# Reworking an antibody Fv against the ribosomal protein bS6

The target is small ribosomal subunit protein bS6 from the Patescibacteria group. The binder is an antibody Fv, a VH and a VL domain, with residues numbered sequentially along each chain.

Target sequence: MAKHGFYAKIKVTFMQYELVLVVKVGSDIAKASEAVKDLLEKTGYSIAVNEDWGKKKLAYPLKKQTEGHYLYFTIAGTVNPNLLHTKFKQDESILRMLVVRKEEEQNNNQIVK

Starting design: VH: QVQLLESGAVLARPGTSVKISCKASGFTLTNYLMHWVKQRPGQGLEWIGGNNPKNGKTMYDPKFQGRVTITADTSTSTVFMELSSLRSEDTAVYYCARMEKRNFDYWGQGTLVTVSS VL: DIQMTQSPSSLSASVGDRVTITCKASQDILPPLSWYQQKPEKAPKSLIYYTDNLEDGVPSRFSGSGSGTDYTLTISSLQPEDFATYYCLQSLSTPLTFGGGTKVEIK

Predicted structure:
């Protein structure tokens, strides 16, 4: 007998994530940033912070590039962003996505701005 | 034009508390994280913690957790740091600093706290 | 916690020398790494943020570089006003951690 007709109503814990995307130098950074924001929002994230860390030399080559453009996002939602790795891996303009930190939204000991 | 003006030097006894202030001018306090940094005489810089004046959220180094409270009063554009249960190793200069682009771009002049042995 | 090991702890140099100061992180960090200059009895002054971005008003003889665990501040031609103590800071994650400092002294 089904006794848990309400388990679909259990509270979903919002997680905060810090993401870093390394974009190929020479790409349209504004277009890439907007495409990332659109994907995040369509996946159900809210975006709290967006920082541009600029072009940097890489510690090791990624997709044969020795430099990358770093974009940083603080996002909140219930979906694990690891689901996005496949989409970003297929995009030649995205060298890497990193999940830097995650924690429950109510306990945030991170730097913003 | 951006300025951080800290309160004056303090002489304190062990086991007591001190509360120092940092008056901000030339910018809107709620747009920036505000931090405190310790420097013992002849020693390096040590981060204590920070505060988001917009929402009151704080972050502290575990070494100070439980002894430090960082607050902000947006109506007076002032940030405070209170340090309790003072010890001799708390004798130091305490700087407030504004954070932008993950960098301390402006610093107060420093407040010397001396804890008598 | 991320530890920042700064070296050397002190050095002696002459005006015109090229000076290199290093910070090594206990784990890979990302671009949020900054450099500060501090003269005696003064507050620190921001020099560089995001690894290699020069703060406004800082002379072009100062530069930053690095990735992964290894970061450097370089002064290409030391000037008399550059004799000071220099610190790195990692600001990727809390607790924020400074390097131990490098005192640059006149030879």
């Amino acid at each position: 007998m089904a006794k848990h007709g309400f388990y679909a109503k259990i509270k979903v814990t919002f997680m905060q994530y810090e993401l870093v995307l390394v974009v190929k130098v020479g790409s349209d950074i504004a277009k890439a940033s907007e495409a990332v924001k659109d994907l995040l929002e369509k996946t159900g994230y809210s975006i709290a912070v967006n920082e541009d860390w600029g072009k940097k030399k890489l510690a090791y080559p990624l997709k044969k590039q020795t430099e990358g453009h770093y974009l940083y996002f603080t996002i909140a939602g219930t979906v694990n962003p690891n689901l996005l790795h496949t989409k970003f891996k297929q995009d030649e303009s995205i060298l890497r996505m990193l999940v830097v930190r995650k924690e429950e939204e109510q306990n945030n000991n991170q730097i913003v701005k | 034009q951006v300025q951080l003006l800290e309160s004056g030097a303090v002489l304190a006894r062990p086991g007591t508390s001190v509360k120092i202030s940092c008056k901000a001018s030339g910018f809107t306090l709620t747009n920036y994280l505000m931090h405190w940094v310790k420097q013992r005489p002849g020693q390096g810089l040590e981060w204590i913690g920070g505060n988001n004046p917009k929402n009151g959220k704080t972050m502290y180094d575990p070494k100070f957790q439980g002894r430090v409270t960082i607050t902000a009063d947006t109506s007076t554009s002032t940030v405070f740091m209170e340090l309790s249960s003072l010890r001799s190793e708390d004798t130091a200069v305490y700087y407030c600093a504004r954070m932008e682009k993950r960098n301390f771009d402006y610093w107060g002049q420093g407040t010397l706290v001396t804890v008598s042995s | 916690d991320i530890q920042m090991t700064q070296s050397p702890s002190s050095l002696s140099a002459s005006v015109g020398d090229r000076v290199t100061i290093t910070c090594k992180a206990s784990q890979d960090i990302l671009p949020p790494l900054s450099w500060y200059q501090q003269k005696p009895e003064k507050a620190p002054k921001s020099l560089i943020y995001y690894t290699d971005n020069l703060e406004d008003g800082v002379p072009s003889r100062f530069s930053g570089s690095g990735s992964g665990t290894d970061y450097t501040l370089t002064i290409s031609s030391l000037q008399p006003e550059d004799f000071a103590t220099y610190y790195c800071l990692q600001s990727l994650s809390t607790p924020l951690t400074f390097g131990g400092g490098t005192k640059v002294e006149i030879k």

Nothing here was measured: the structures are computed models, and each effect was judged by comparing a structure prediction model's interface scores between designs.

## 1. VL P32G, Y50A and L92V

This mutant carried three changes in the light chain. In the baseline, Pro32 in CDR-L1 packed against the target's Trp53. Tyr50 in CDR-L2 also packed on Trp53, hydrogen-bonded to Glu51, and used its backbone to hydrogen-bond Lys56. Leu92 in CDR-L3 packed on Val100.

Binding verdict, P32G, Y50A and L92V in the binder: predicted to be much worsened. The baseline stayed as it was. The model found no reliable placement for Gly32, Ala50 or Val92. All three side chains are smaller than the ones they replaced, so lost packing surface is a likely cause, though the trio can't be separated here.

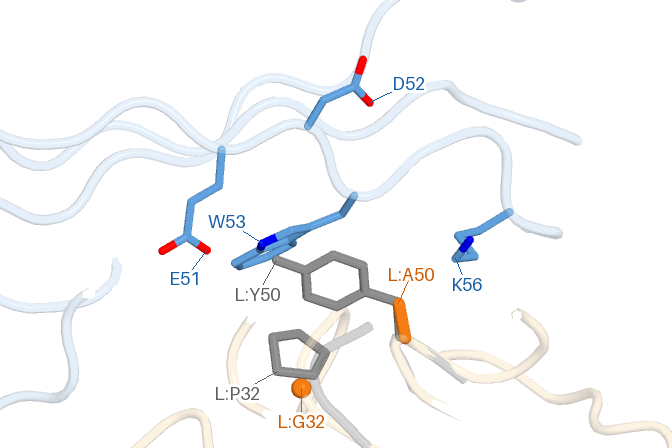
VL P32G and Y50A laid onto the earlier design's pose, near target residues Glu51, Asp52, Trp53 and Lys56; old side chains are gray, new ones orange and the target's blue. Throughout, dashed lines are the polar contacts of just the one model drawn; the text counts only contacts that most of the models share.

## 2. VH M99K

The next change fell in CDR-H3, where Met99 had no steady contact with the target. Lysine swaps a nonpolar side chain for a charged one.

The binder was altered by M99K. Its predicted grip on the target was thereby greatly loosened, and the baseline was kept. Lys99 had no dependable position in the model. Since Met99 made no steady contact to lose, the contacts don't explain the size of the drop.

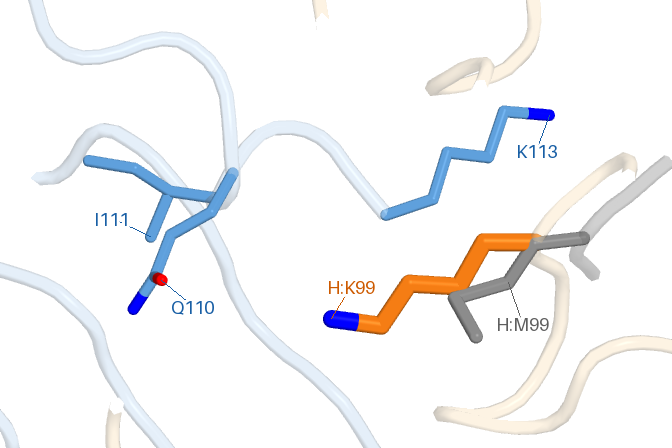
VH M99K, shown with target residues Gln110, Ile111 and Lys113.

## 3. VL S91W

Ser91 sits in CDR-L3 and, like Met99, had no steady contact with the target. This change put the largest natural side chain in place of one of the smallest.

With S91W applied, binding to the target was presumably much reduced, so the baseline did not move. The model could not place Trp91 with confidence. Its bulk may have been hard to fit, but no contact in the baseline shows that directly.

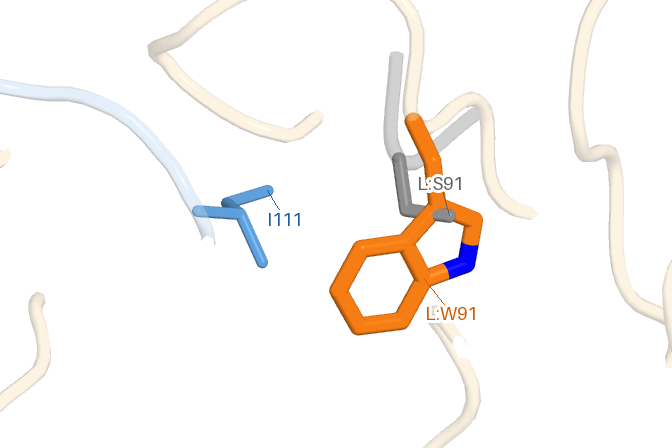
VL S91W laid onto the earlier design's pose, with target residue Ile111.

## 4. VL L96M

Leu96, also in CDR-L3, made no steady contact with the target. Methionine keeps the position nonpolar but is more flexible.

Binding verdict, L96M in the binder: improved, by prediction. The change was carried forward into a new baseline. Met96 still made no steady contact, and two contacts elsewhere disappeared: VH Arg102 no longer packed on Trp53, nor VL Leu30 on Val20. The gain therefore has no explanation in the contacts.

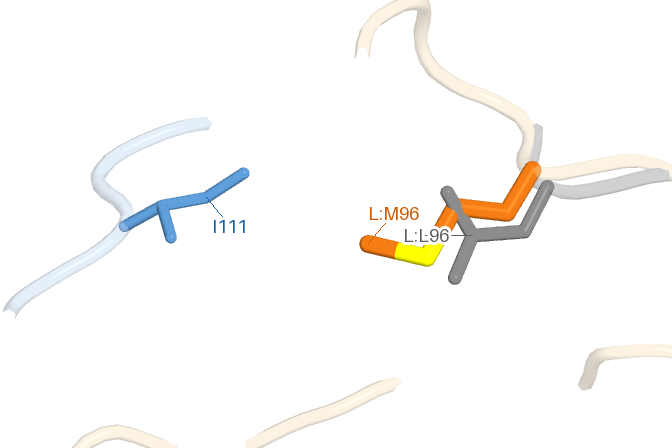
VL L96M, shown with target residue Ile111.

## 5. VL P31I

Pro31 in CDR-L1 packed on three target residues: Trp53, Lys56 and Tyr70. Isoleucine is another nonpolar side chain.

The binder was altered by P31I. Its predicted grip on the target was thereby kept about as it was, and the baseline was retained. Ile31 packed on the same three residues, which suggests that a nonpolar side chain is what matters here. The pose did shift: VH Arg102 packed on Trp53 again, while VL Leu92 lost its own packing on that residue.

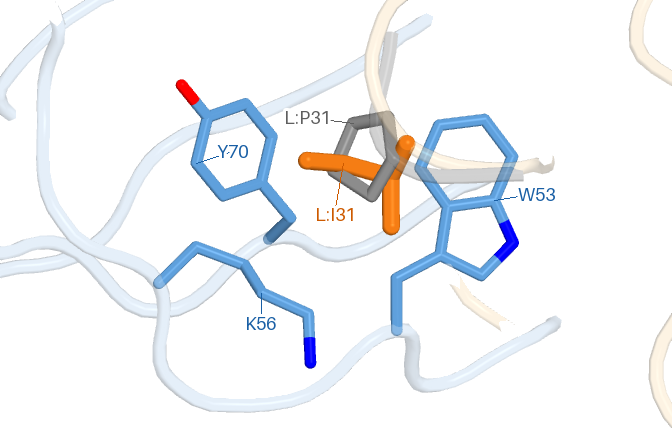
VL P31I, shown with target residues Trp53, Lys56 and Tyr70.

## 6. VL P32Q

One residue along CDR-L1, Pro32 packed on the target's Trp53. This time it was changed alone, to glutamine, which is longer and polar.

With P32Q applied, binding to the target was presumably much reduced, and the baseline stood. Gln32 had no trustworthy placement. A polar side chain is probably a poor substitute for proline's nonpolar surface against tryptophan.

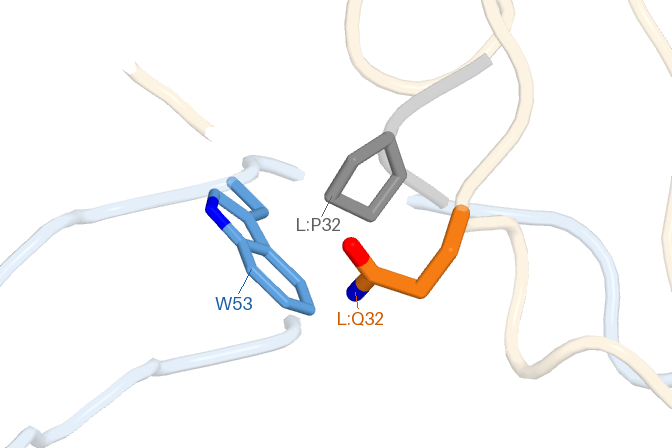
VL P32Q, shown with target residue Trp53.

## 7. VH M59T and VL S93H

This mutant paired a change in each chain. Met59 in CDR-H2 only grazed the target's Asn108, Asn109 and Gln110. Ser93 in CDR-L3 had no steady contact.

Binding verdict, M59T and S93H in the binder: predicted to be improved. Both changes entered the baseline. Thr59 made no steady contact, His93 came lightly against Val100, and VL Leu30 packed on Val20 once more. The new contacts are modest, and nothing shows which change deserves the credit.

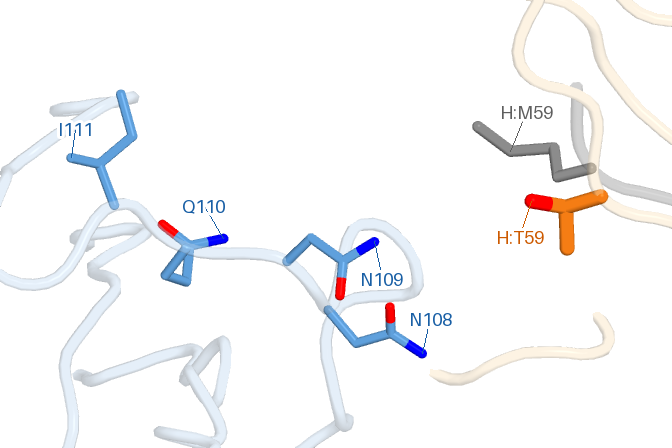
VH M59T, shown with target residues Asn108, Asn109, Gln110 and Ile111.

## 8. VH N31K, K57R and R102K

Three heavy-chain changes came together. Asn31 in CDR-H1 and Lys57 in CDR-H2 had no steady contact. Arg102 in CDR-H3 packed on Glu51 and Tyr72, formed a salt bridge with Glu51 and hydrogen-bonded to Tyr72.

The binder was altered by N31K, K57R and R102K. Its grip on the target was thereby kept about as it was, according to the model, and the baseline was unchanged. Lys102 kept the salt bridge and packed on Trp53 and Tyr72, but lost the hydrogen bond. Arg57 gained a salt bridge with Glu103 while sitting close to the target's Arg101; that like charge may have offset some of the benefit. Lys31 touched nothing steadily.

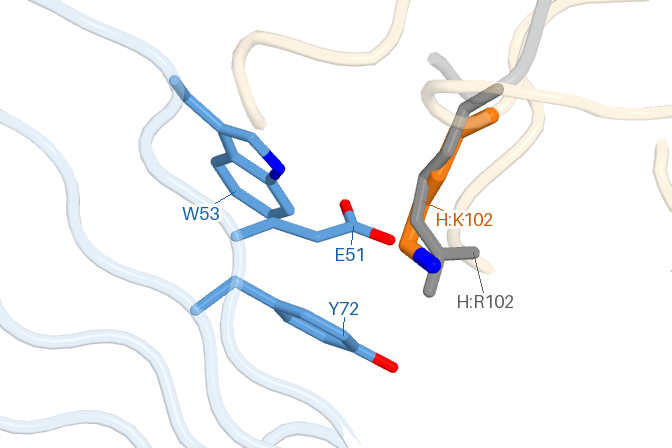
VH R102K, shown with target residues Glu51, Trp53 and Tyr72.

## 9. VH R102H, VL Y50E and L92A

Here Arg102, with its salt bridge to Glu51 and its contacts to Tyr72, became histidine. In the light chain, Tyr50 and Leu92, both packing on Trp53 in this baseline, became glutamate and alanine.

With R102H, Y50E and L92A applied, binding to the target was presumably much reduced, and the baseline held. None of the three new residues could be placed reliably. Glu50 would bring negative charge towards the target's Glu51, a plausible problem, but the changes can't be told apart.

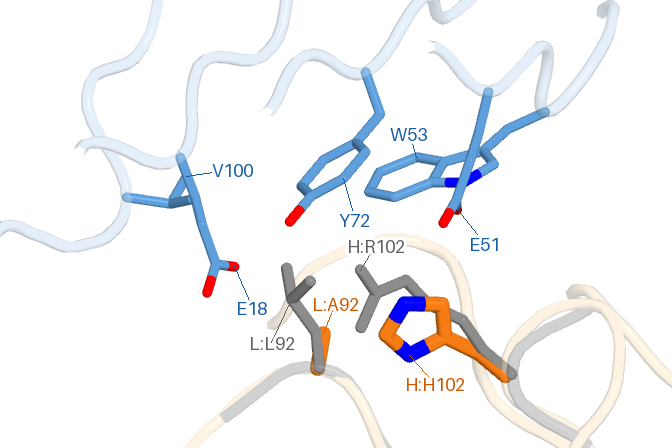
VH R102H and VL L92A laid onto the earlier design's pose, with target residues Glu18, Glu51, Trp53, Tyr72 and Val100.

## 10. VL P32H and Y50S

Two light-chain neighbors on Trp53 changed at once: Pro32 to histidine and Tyr50 to serine. Both had packed on that tryptophan.

Binding verdict, P32H and Y50S in the binder: much worsened, as predicted by the model. The baseline remained in place. Neither His32 nor Ser50 had a confident position. Both replacements are more polar than proline, and serine is far smaller than tyrosine, so weaker packing on Trp53 is the likely reason.

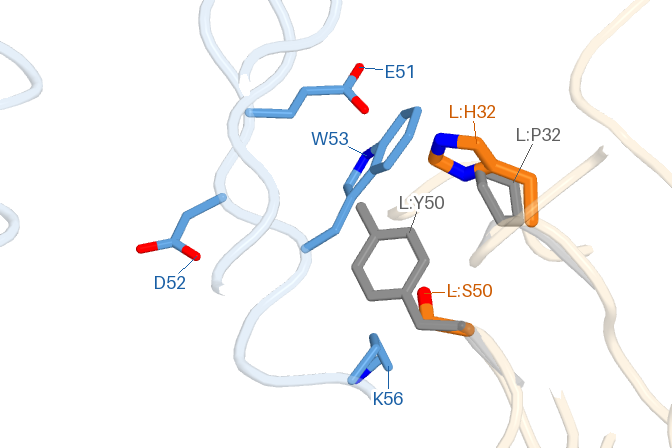
VL P32H and Y50S laid onto the earlier design's pose, with target residues Glu51, Asp52, Trp53 and Lys56.

## 11. VH N55L, K57R and R102K

K57R and R102K returned, now accompanied by N55L in CDR-H2 instead of N31K. Asn55 and Lys57 had no steady contact, while Arg102 held Glu51 and Tyr72 as before.

The binder was altered by N55L, K57R and R102K. Its predicted grip on the target was thereby tightened, and all three changes joined the baseline. Lys102 kept the salt bridge to Glu51 and the hydrogen bond to Tyr72, and added packing on Trp53. VL Tyr50 hydrogen-bonded to Glu51 and VL Leu92 packed on Val100. Arg57 only brushed Gln16, and Leu55 had no steady contact, so N55L's own share is unclear.

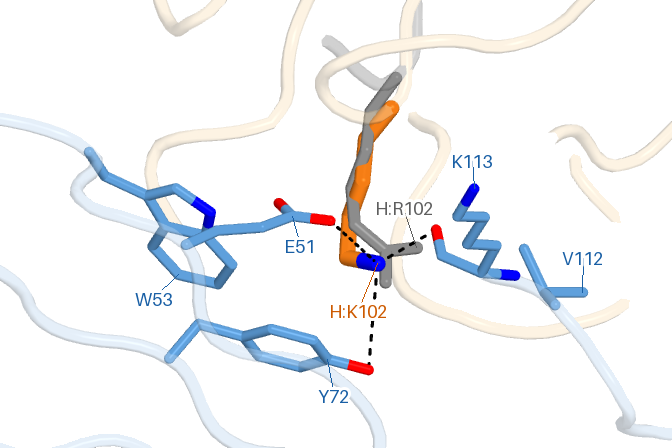
VH R102K, shown with target residues Glu51, Trp53, Tyr72, Val112 and Lys113.

## 12. VH L33I

Leu33 in CDR-H1 packed on the target's Val112. Isoleucine has the same size and stays nonpolar, but is branched differently.

With L33I applied, binding to the target was presumably maintained, with no gain to carry forward. Ile33 lost the steady contact with Val112, which suggests that this contact contributes little.

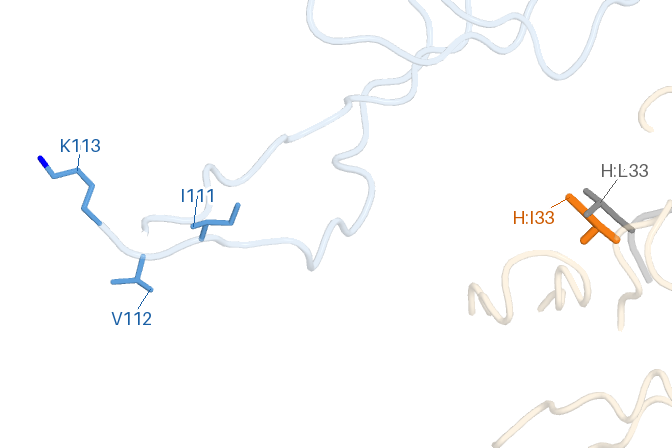
VH L33I, shown with target residues Ile111, Val112 and Lys113.

## 13. VH L33I and VL Y50H

L33I came back, this time with Y50H. Tyr50 packed on Trp53, hydrogen-bonded to Glu51 and met Lys56 through its backbone.

Binding verdict, L33I and Y50H in the binder: predicted to be much worsened. The baseline was kept. His50 still packed on Trp53 and kept the backbone bond, but lost the hydrogen bond to Glu51. The pose shifted too: VH Lys102 exchanged its salt bridge with Glu51 for one with Glu18 and stopped packing on Trp53, as did VL Leu30. Because L33I alone had been neutral, Y50H is the likely culprit.

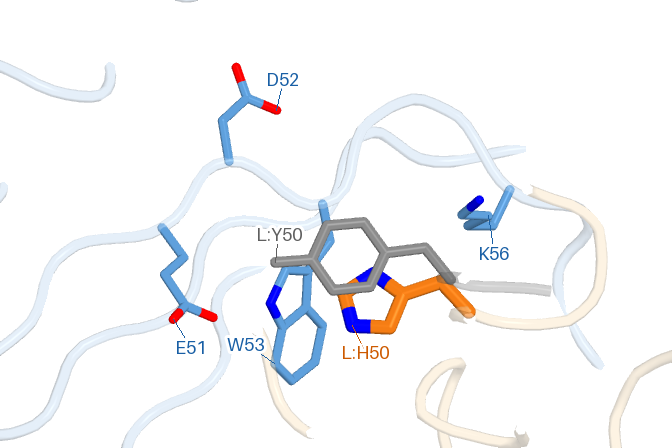
VL Y50H, shown with target residues Glu51, Asp52, Trp53 and Lys56.

## 14. VH K102R, VL N53T and S91D

Lys102, bound to Glu51, Trp53 and Tyr72, went back to arginine. In the light chain, Asn53, hydrogen-bonded to Lys56, became threonine, and Ser91, without steady contact, became aspartate.

The binder was altered by K102R, N53T and S91D. Its grip on the target was thereby greatly loosened, the model predicted, and the baseline stayed put. No new residue had a dependable position. Arginine had served at 102 in earlier baselines, so suspicion leans towards the light-chain changes, but this mutant can't settle it.

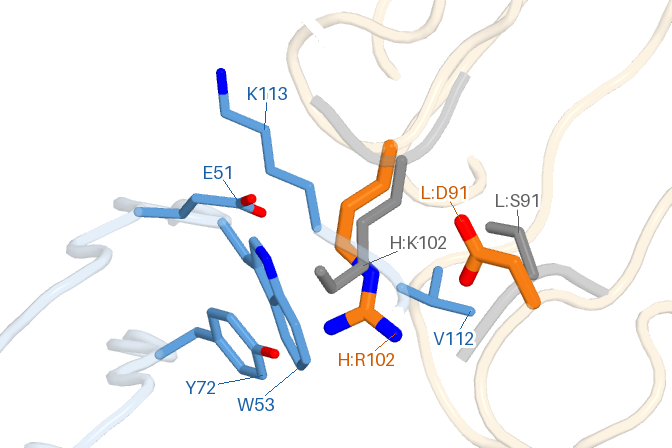
VH K102R and VL S91D laid onto the earlier design's pose, with target residues Glu51, Trp53, Tyr72, Val112 and Lys113.

## 15. VH L33D

Leu33, packed on Val112, was changed once more, now to aspartate, which is negatively charged.

With L33D applied, binding to the target was presumably maintained, and the baseline did not change. Asp33 lost the contact with Val112. The pose shifted, with VH Leu55 gaining a hydrogen bond to Gln16 through its backbone and VL Thr94 one to Arg101. Those gains may have made up for the loss.

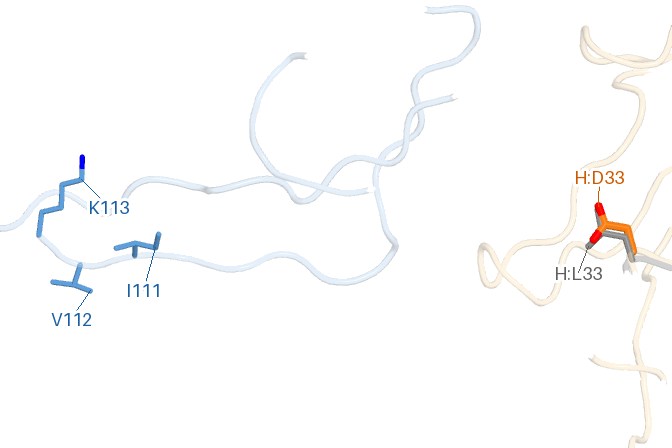
VH L33D, shown with target residues Ile111, Val112 and Lys113.

## The final design

The overall best was the mutant from trial 11, predicted to bind far better than the starting design. It combines VH N55L, K57R, M59T and R102K with VL S93H and L96M.

Final design: VH: QVQLLESGAVLARPGTSVKISCKASGFTLTNYLMHWVKQRPGQGLEWIGGNNPKLGRTTYDPKFQGRVTITADTSTSTVFMELSSLRSEDTAVYYCARMEKKNFDYWGQGTLVTVSS VL: DIQMTQSPSSLSASVGDRVTITCKASQDILPPLSWYQQKPEKAPKSLIYYTDNLEDGVPSRFSGSGSGTDYTLTISSLQPEDFATYYCLQSLHTPMTFGGGTKVEIK

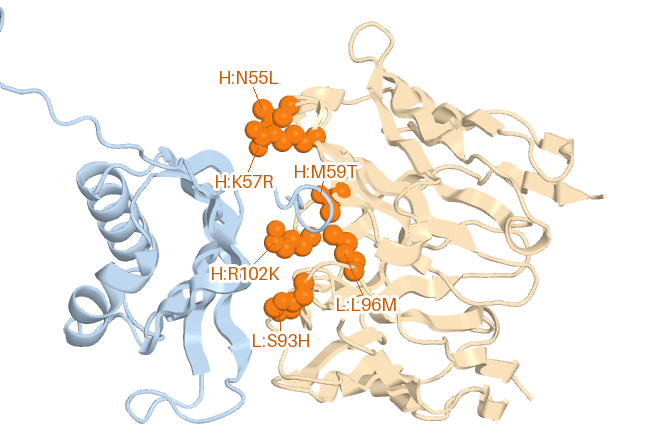
The whole final complex, with the target in pale blue, the binder in pale orange and the side chains that differ from the start as orange spheres.

## What this target wants from a binder

The predictions favor a binder built around the target's Trp53, with Glu51 and Lys56 beside it. VL position 50 looks most demanding. It favors tyrosine, which offers an aromatic ring for Trp53 and a hydrogen bond to Glu51; alanine, glutamate, serine and histidine all appeared in much weaker mutants, though always alongside other changes. VL position 32 favors proline: glutamine alone was costly, and glycine and histidine fared no better in combinations. VL position 31 seems to need only a nonpolar side chain, since isoleucine matched proline.

At VH position 102, a positive charge suits Glu51. Both lysine and arginine appeared in good designs, while histidine was tried only in a failing trio. At VL position 92, leucine is the safer choice, as valine and alanine appeared only in poor combinations. VL Asp52 pairs with Lys56 by charge, but it was never varied.

Some positions matter without touching the target steadily. The predictions advise against lysine at VH 99 and tryptophan at VL 91, and hint at avoiding aspartate at VL 91 too. VL 96 favors methionine over leucine, for reasons the contacts don't reveal. VH 33 is forgiving, accepting leucine, isoleucine or aspartate, so it is a poor place to look for large gains.